Biochemist: The target is the addiction module toxin RelE, from Bacteria candidate phyla.

Target sequence: MPLDSSYSIVVDKKFHKYIEKNLPQQLKKVFDRKLGYLSENPSHPSLNTNPYNVSNKTLKYLGVDAVYEFYINRGFRCIFYVIRAKKQIILAFVGNHEDVKRRFG

Starting nanobody, numbered sequentially along the chain: EVQLVESGGGLVRAGGSLRLSCAASLRTSSDDFYYIGWFRQDPGKEREFVAAIWWNVGGTSYPDSVKGRFTISKDNARNAVYLQMNNLKPEDTAVYYCAVSRLGTRRAELYDYWGQGTQVTVSS

Structure prediction before any mutation:
């Protein structure tokens, strides 16, 4: 099922720490704009949201249906989870390619 | 408990500008994210989403009807959110409400706390 504007955005408890730790200062305005797009419509054409492949074991561990990403720029991504039954998106992580790979494998 | 107080409403001619303020008593815990929105309502109609901003990070959202004319902003030090309304039209006439949710959403029923509203009237 496609993500649409009926989804509500939940922010994970540690998300702000990942912004502070992993997101360069010069990208904060870009991230704010992209979060604005996500808040309007998770499928907003300017967002370029893509599935992020994780194992079914990982999905069960997280308690979510799917993992997605959108690029902040070429080097940095935001990771979010989807819970379809609740119509919820969970903002989970921000980092570069290596940070994301370390966290999600 | 969140308390919200709107101000800055009034009478203005079409093409004019107004700036609304929302004083918000928010807990500033680093673990809590807040989405602060403006809604407007004509008598007998449902509340219409106008703008929202993530308190913690600053991402903003607008419907097409106000995009380019209205700007939401925040001042964390003053615990305030602002709505700058430019190029006002008679159809912008409404009671404007500030509201808070823990969810990023445009659905009025998912906002937990509401202000009492401030009247904006735009005359031809």
């Amino acid at each position: 099922m496609p993500l649409d504007s009926s989804y509500s955005i939940v922010v994970d408890k540690k998300f702000h720490k990942y912004i502070e730790k992993n997101l360069p200062q010069q990208l904060k305005k870009v991230f704010d704009r992209k979060l604005g797009y996500l808040s309007e419509n998770p499928s907003h054409p300017s967002l370029n949201t893509n599935p992020y492949n994780v194992s079914n074991k990982t999905l069960k561990y997280l308690g979510v249906d799917a993992v997605y990403e959108f690029y902040i720029n070429r080097g940095f991504r935001c990771i979010f989870y989807v819970i379809r039954a609740k119509k919820q998106i969970i903002l989970a992580f921000v980092g570069n390619h290596e940070d994301v790979k370390r966290r999600f494998g | 408990e969140v308390q919200l107080v709107e101000s800055g409403g009034g009478l203005v001619r079409a093409g004019g500008s107004l700036r609304l303020s929302c004083a918000a008593s928010l807990r500033t815990s680093s673990d809590d994210f807040y989405y602060i929105g403006w809604f407007r309502q004509d008598p007998g109609k449902e509340r219409e989403f106008v703008a929202a901003i993530w308190w913690n990070v600053g991402g903003t959202s607008y419907p097409d009807s106000v995009k380019g004319r209205f700007t939401i902003s925040k001042d964390n030090a003053r615990n305030a959110v602002y709505l700058q309304m430019n190029n006002l039209k008679p159809e912008d006439t409404a009671v404007y409400y500030c509201a808070v949710s823990r969810l990023g959403t445009r659905r009025a029923e998912l906002y937990d706390y509401w202000g009492q509203g401030t009247q904006v009237t735009v005359s031809s």

Structural biologist: The structures here are computed rather than measured, so every effect on binding is a prediction.

Biochemist: What does D31E/T105Y do, in CDR1 and CDR3?

Structural biologist: It ranks worse than the starting design, our reference. Binder Asp31 has no stable contact, and Thr105 only grazes target Ser8. The variant cannot be placed confidently, so its contacts offer no explanation.

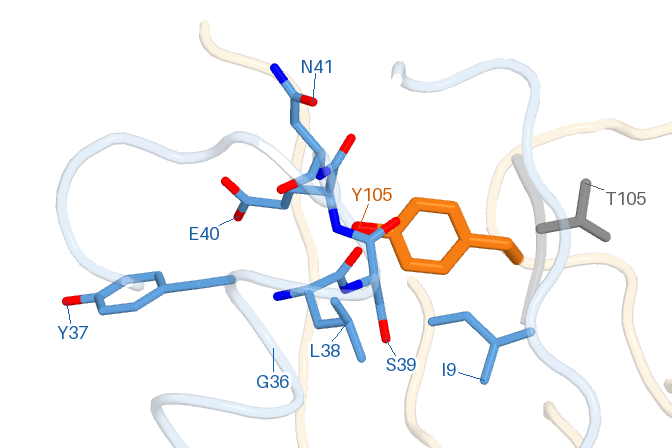
T105Y overlaid on the reference pose near target Ile9 and Gly36 to Asn41, with old side chains gray, new ones orange and target residues blue. These views use one predicted model apiece and draw its polar contacts as dashes; the text follows the consensus of the predictions, so the two can differ.

Biochemist: And S30T/T60P, in CDR1 and CDR2?

Structural biologist: That is predicted to be neutral, so the reference stays. Binder position 30 loses its faint touch on target His16. Pro60 packs against target Asp32, which threonine only brushed, and binder Val57 gains a backbone hydrogen bond to target Lys28, without any net benefit.

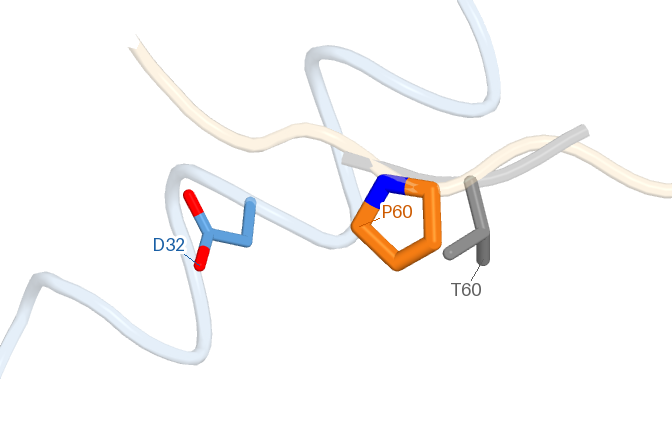
T60P beside target Asp32.

Biochemist: How does G58Q/S61H fare, within CDR2?

Structural biologist: It gives a predicted loss. In the reference, Gly58 skims target Asp32, and Ser61 skims target Gly36 and Glu40. Larger side chains might crowd that helix, but the variant's pose is uncertain.

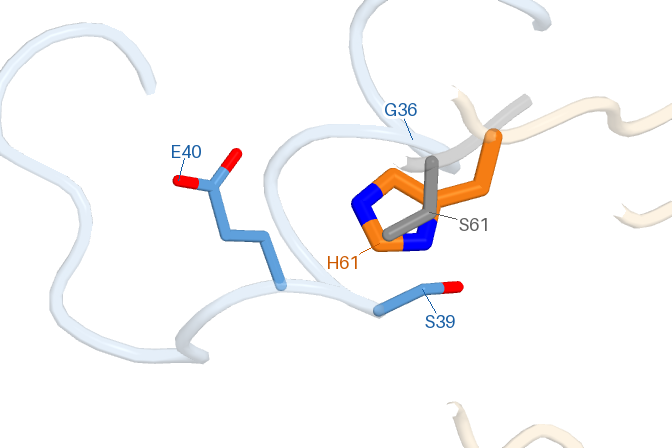
S61H with target Gly36, Ser39 and Glu40.

Biochemist: What about G59A/L103A, in CDR2 and CDR3?

Structural biologist: This ranks better and becomes the reference. Where glycine barely reached target Asp32, Ala59 packs on Asp32 and Leu35, plausibly filling a small gap. Ala103 trades leucine's packing on target Ser8 for light contact with Ser8, Ile9 and Val10. Binder Ser61 now rests on target Ser39, while binder Arg106 loses its salt bridge to Glu40. Neither change can be credited alone.

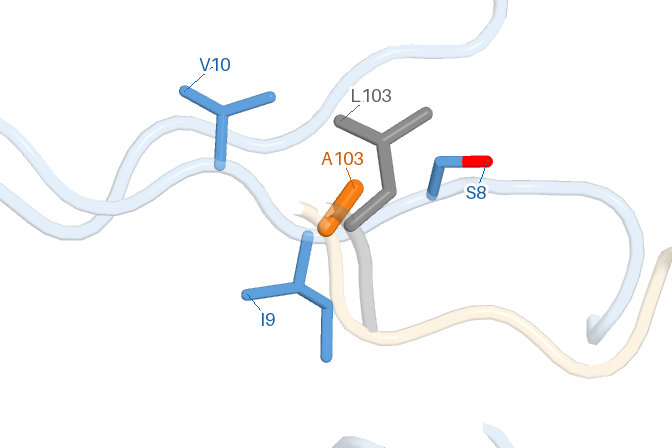
L103A with target Ser8, Ile9 and Val10.

Biochemist: What happens with F33L, in CDR1?

Structural biologist: It is predicted to be severely damaging. Binder Phe33 lies against target Val11 and His16, and with leucine no reliable pose emerges. Being hydrophobic seems insufficient here; a broad aromatic face may matter.

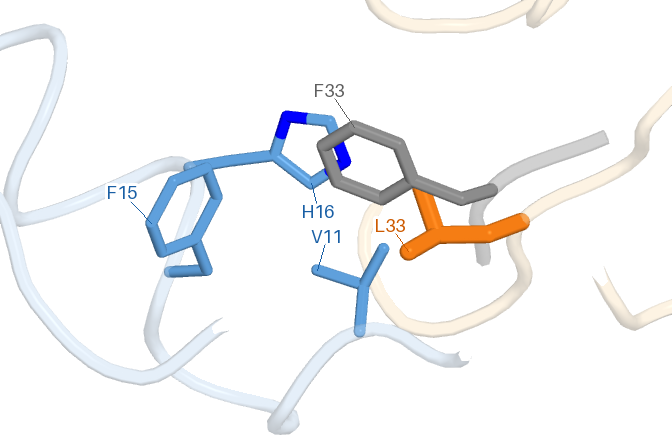
F33L with target Val11, Phe15 and His16.

Biochemist: And T60I/T105D?

Structural biologist: That pair ranks far worse. The reference has Thr60 grazing target Gly36 and Thr105 packed on target Ser8. Burying aspartate could be costly, but the variant has no trustworthy pose, and isoleucine may contribute too.

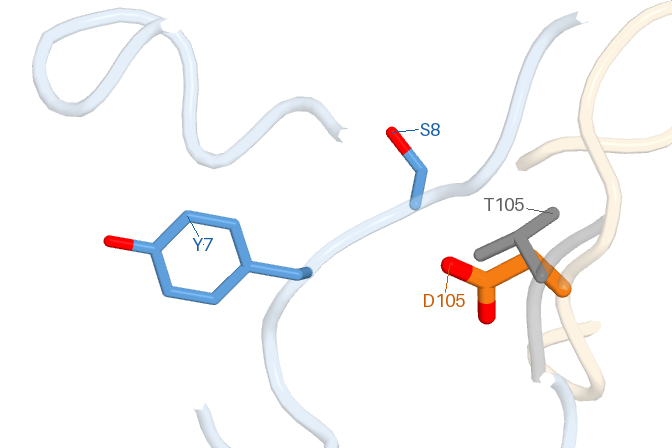
T105D beside target Tyr7 and Ser8.

Biochemist: How about F33S/W54K, in CDR1 and CDR2?

Structural biologist: The predicted loss is large, and the placement uncertain. Besides removing the Phe33 ring, this replaces binder Trp54, which covers target Ile9, Val11 and Leu35 and hydrogen-bonds to Ser39. Serine and charged lysine are probably poor partners for that nonpolar surface.

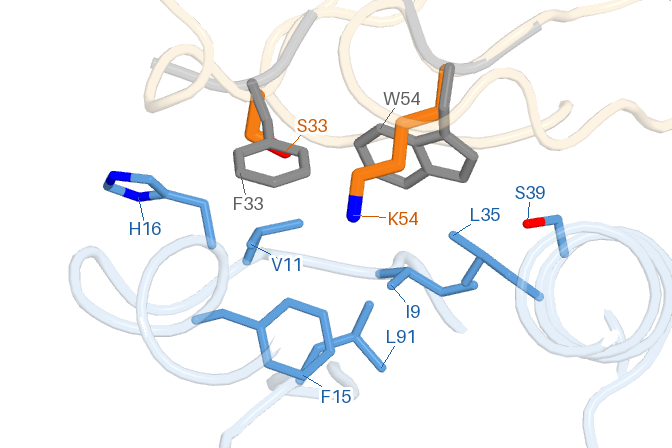
F33S/W54K overlaid on the reference pose near target Ile9, Val11, His16, Leu35 and Ser39.

Biochemist: What does A103N do by itself?

Structural biologist: It is predicted to be strongly deleterious, leaving no dependable pose. Binder Ala103 sits lightly on the target strand from Ser8 to Val10. Leucine could pack there earlier, so asparagine's polarity or shape seems a likelier problem than size.

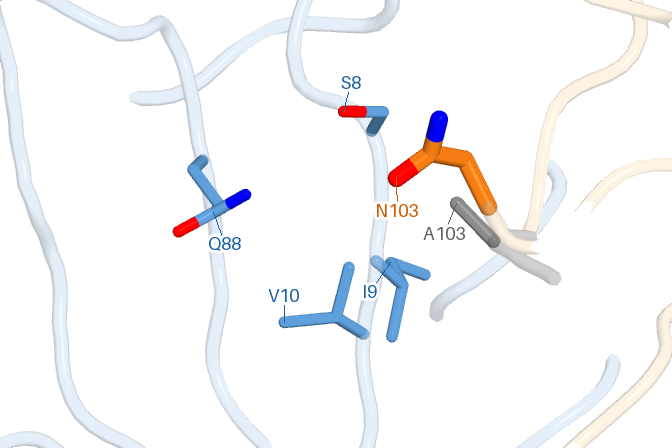
A103N with target Ser8, Ile9, Val10 and Gln88.

Biochemist: And A59S/T105L?

Structural biologist: This ranks much worse, without a confident placement. Serine adds a hydroxyl where binder Ala59 meets target Asp32 and Leu35, and leucine replaces the threonine packed on target Ser8. Either could be responsible.

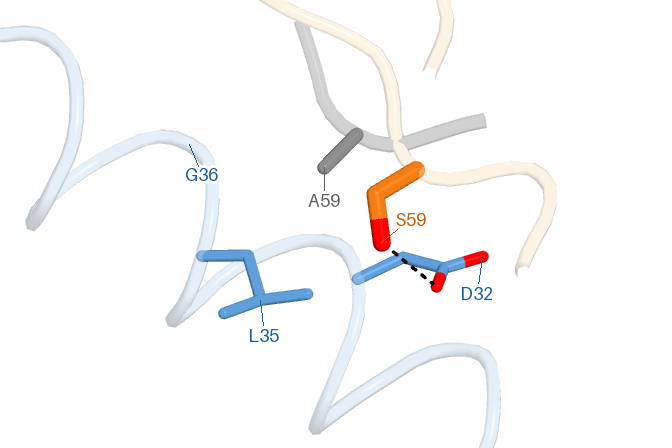
A59S with target Asp32, Leu35 and Gly36.

Biochemist: What about A103G?

Structural biologist: It brings a predicted loss. Alanine brushes target Ser8, Ile9 and Val10, whereas glycine reaches only Ile9. The methyl probably supplies useful contact or restrains CDR3, whose Gly104 pairs with the backbone of target Ile9 in the starting design.

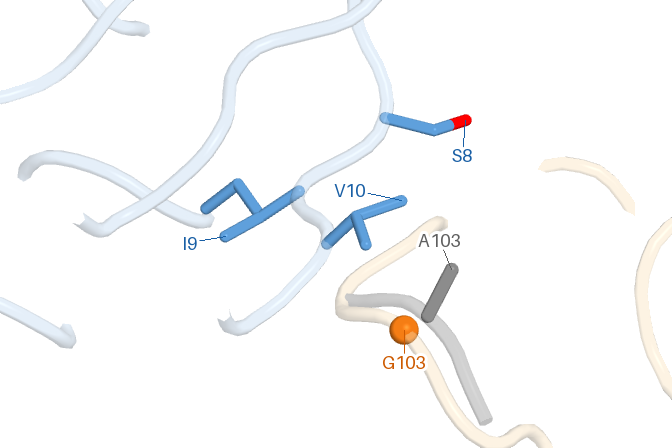
A103G with target Ser8, Ile9 and Val10.

Biochemist: How does D31Y/Y35L do, within CDR1?

Structural biologist: It is predicted to be very damaging. In the reference, Asp31 just reaches target Lys13 and His16, and Tyr35 just reaches target Ser39. With the variant's pose unresolved, these slight contacts don't explain so large a drop.

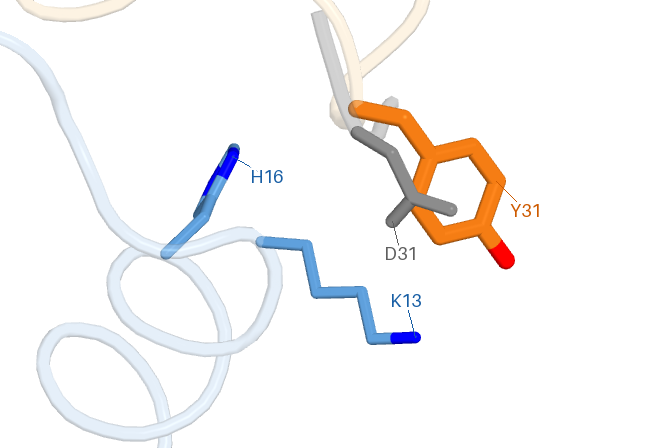
D31Y beside target Lys13 and His16.

Biochemist: And S30M/W54T?

Structural biologist: That ranks far worse, with no credible pose. Binder Ser30 only skims target His16, so I suspect the loss of Trp54, though it isn't isolated. Threonine is probably too short to span target Ile9, Val11 and Leu35 while bonding to Ser39.

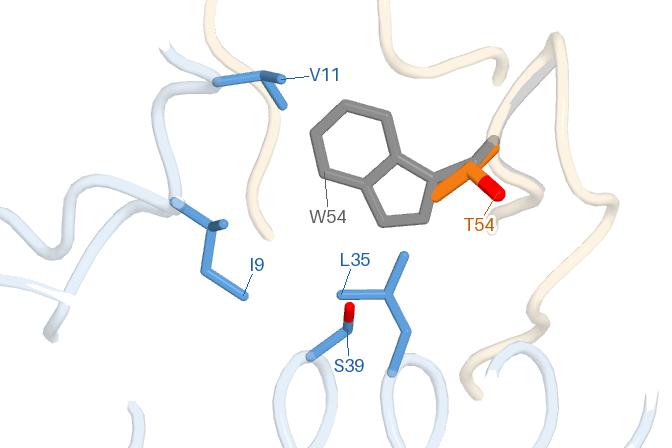
W54T overlaid on the reference pose with target Ile9, Val11, Leu35 and Ser39.

Biochemist: What comes of D31Y/V57I, in CDR1 and CDR2?

Structural biologist: The result is a predicted loss. Ile57 packs on target Leu35, where valine merely brushed Asp32 and Leu35. But Tyr31 gives up aspartate's light contacts with target Lys13 and His16, and binder Ser61 stops packing on target Ser39. The added hydrophobic contact apparently cannot compensate.

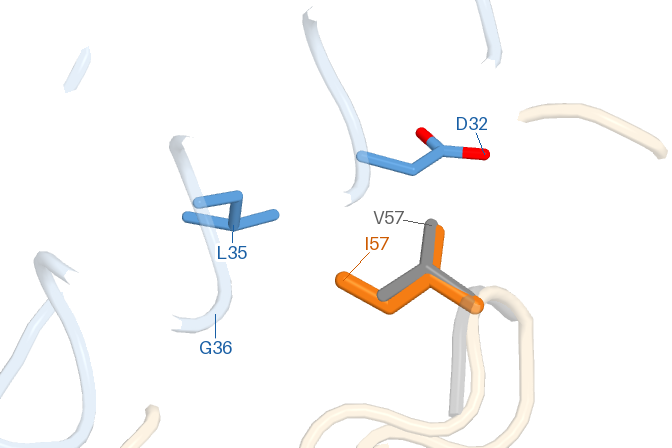
V57I with target Asp32, Leu35 and Gly36, the old binder overlaid on the new pose.

Biochemist: And G58D/R106H, in CDR2 and CDR3?

Structural biologist: This gives a large predicted gain and becomes the reference. His106 keeps arginine's packing on target Glu40 and adds a hydrogen bond to the Ser39 backbone. Asp58 forms a backbone hydrogen bond with target Asp32, which glycine only grazed, though it brings like charges close. Binder Tyr35 now packs on Ser39, while Ala59 loses its packing on Asp32. The new bonds may outweigh those costs, but the changes' shares are unknown.

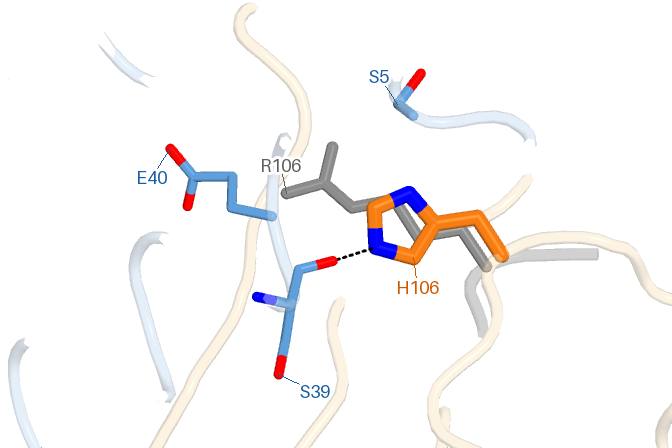
R106H with target Ser5, Ser39 and Glu40.

Biochemist: What about F33T/V57N?

Structural biologist: It ranks far worse, and its pose is unreliable. Small polar residues replace both the binder ring on target Val11 and His16 and the valine now packed on target Asp32. Lost nonpolar contact is a plausible cause.

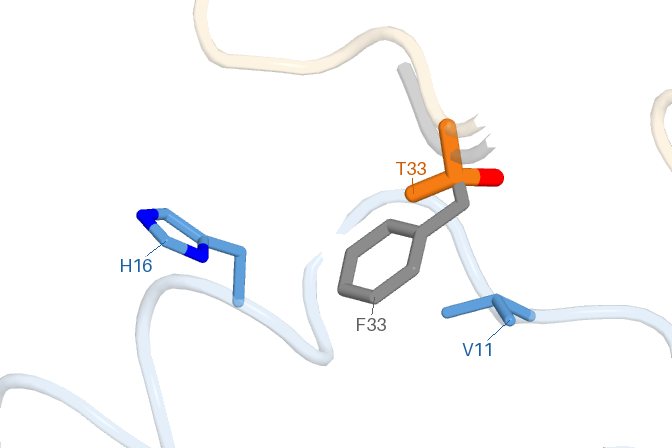
F33T overlaid on the reference pose with target Val11 and His16.

Biochemist: How does F33W fare?

Structural biologist: It is predicted to be highly beneficial, and is carried forward as the reference. Phenylalanine packs on target Val11 and His16; tryptophan keeps Val11 and reaches Phe15 and Ile19 instead. Binder Ser30 gains a hydrogen bond to His16, Ser61 gains one to the target's Gly36 backbone, and Ala59 packs on Asp32 again. The larger ring probably fills this hydrophobic patch better, consistent with leucine's result.

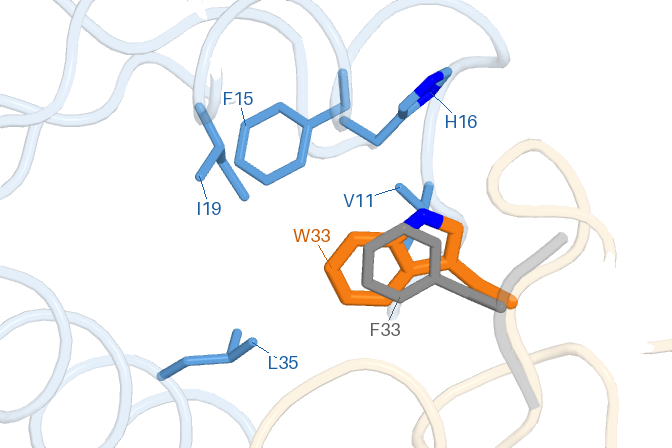
F33W with target Val11, Phe15, His16, Ile19 and Leu35.

Biochemist: And W33A/R107Y, in CDR1 and CDR3?

Structural biologist: The pair is predicted to be strongly deleterious, with no convincing pose. Alanine removes the ring covering target Val11, Phe15 and Ile19. Tyrosine replaces binder Arg107, which packs on target Ser6 and hydrogen-bonds to its backbone, so both changes may hurt.

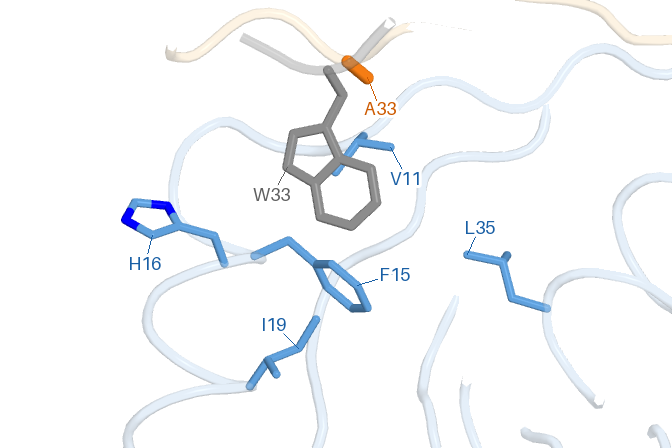
W33A overlaid on the reference pose near target Val11, Phe15 and Ile19.

Biochemist: What does Y35W/H106R do?

Structural biologist: It ranks worse. Trp35 packs on target Ser39 as tyrosine does, but Arg106 only grazes target Glu40, where histidine packs. The binder also loses hydrogen bonds from Ser30 to His16 and from Ser61 to the Gly36 and Glu40 backbones. The bulkier pair may disturb the fit, despite arginine's complementary charge.

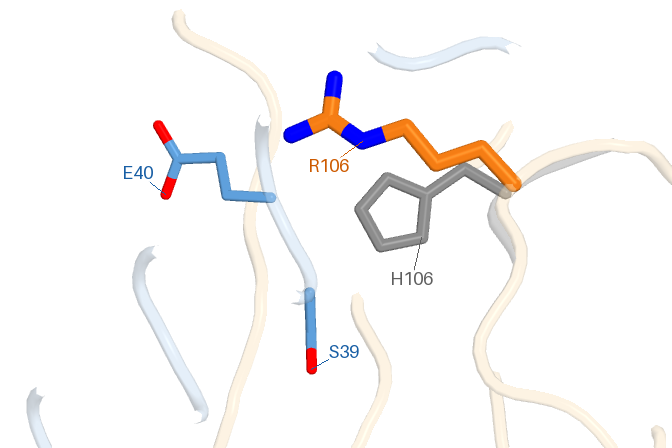
H106R beside target Ser39 and Glu40.

Biochemist: And S30T/V57F?

Structural biologist: That is a predicted loss. Thr30 still packs on target His16 but lacks serine's hydrogen bond. Phe57 leaves valine's contact with target Asp32 for Phe15, Phe31 and Leu35. Meanwhile, binder Trp33 loses Ile19, Ser61 loses its bond to the Glu40 backbone, Arg107 stops packing on Ser6, and binder Asp64 approaches the like-charged Glu40. The new ring may shift the binder at the expense of existing contacts.

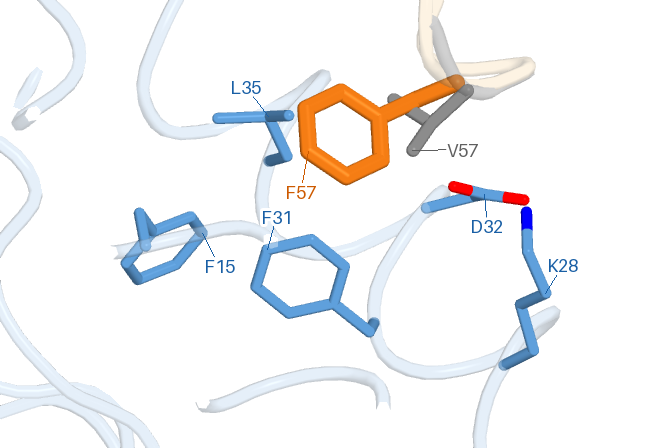
V57F with target Phe15, Lys28, Phe31, Asp32 and Leu35.

Biochemist: Which design is best overall?

Structural biologist: The one carrying F33W/G58D/G59A/L103A/R106H. It ranks far better than the start, with a confidently predicted interface.

Final sequence: EVQLVESGGGLVRAGGSLRLSCAASLRTSSDDWYYIGWFRQDPGKEREFVAAIWWNVDATSYPDSVKGRFTISKDNARNAVYLQMNNLKPEDTAVYYCAVSRAGTHRAELYDYWGQGTQVTVSS

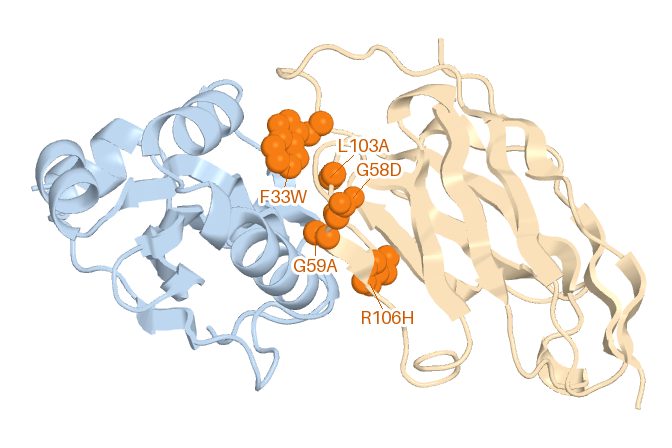
The final complex, with the target pale blue, the binder pale orange and side chains differing from the start as orange spheres.

Biochemist: So what does this target want from a binder?

Structural biologist: The predictions favor large aromatics on its hydrophobic surface: binder Trp33 on target Val11, Phe15 and Ile19, and Trp54 on Ile9, Val11 and Leu35, bonded to Ser39. Support is most direct at 33, since 54 changes only in pairs.

Along the target helix from Asp32 to Glu40, they favor compact packing from binder Val57, Ala59 and His106, hydrogen bonds from Ser61 and the backbones of Asp58 and Tyr62, and a salt bridge from framework Lys67 to Glu40. Beside the target strand, they favor small, nonpolar Ala103, with Gly104 pairing with Ile9, Thr105 on Ser8 and Arg107 on Ser6. Binder Ser30 and Asp31 hydrogen-bond to target His16.

They argue against smaller side chains at 33 or 54, and against asparagine or glycine at 103. Less certainly, because those changes come paired, they disfavor replacing Thr105 or adding bulk at 57, where new packing comes with losses elsewhere.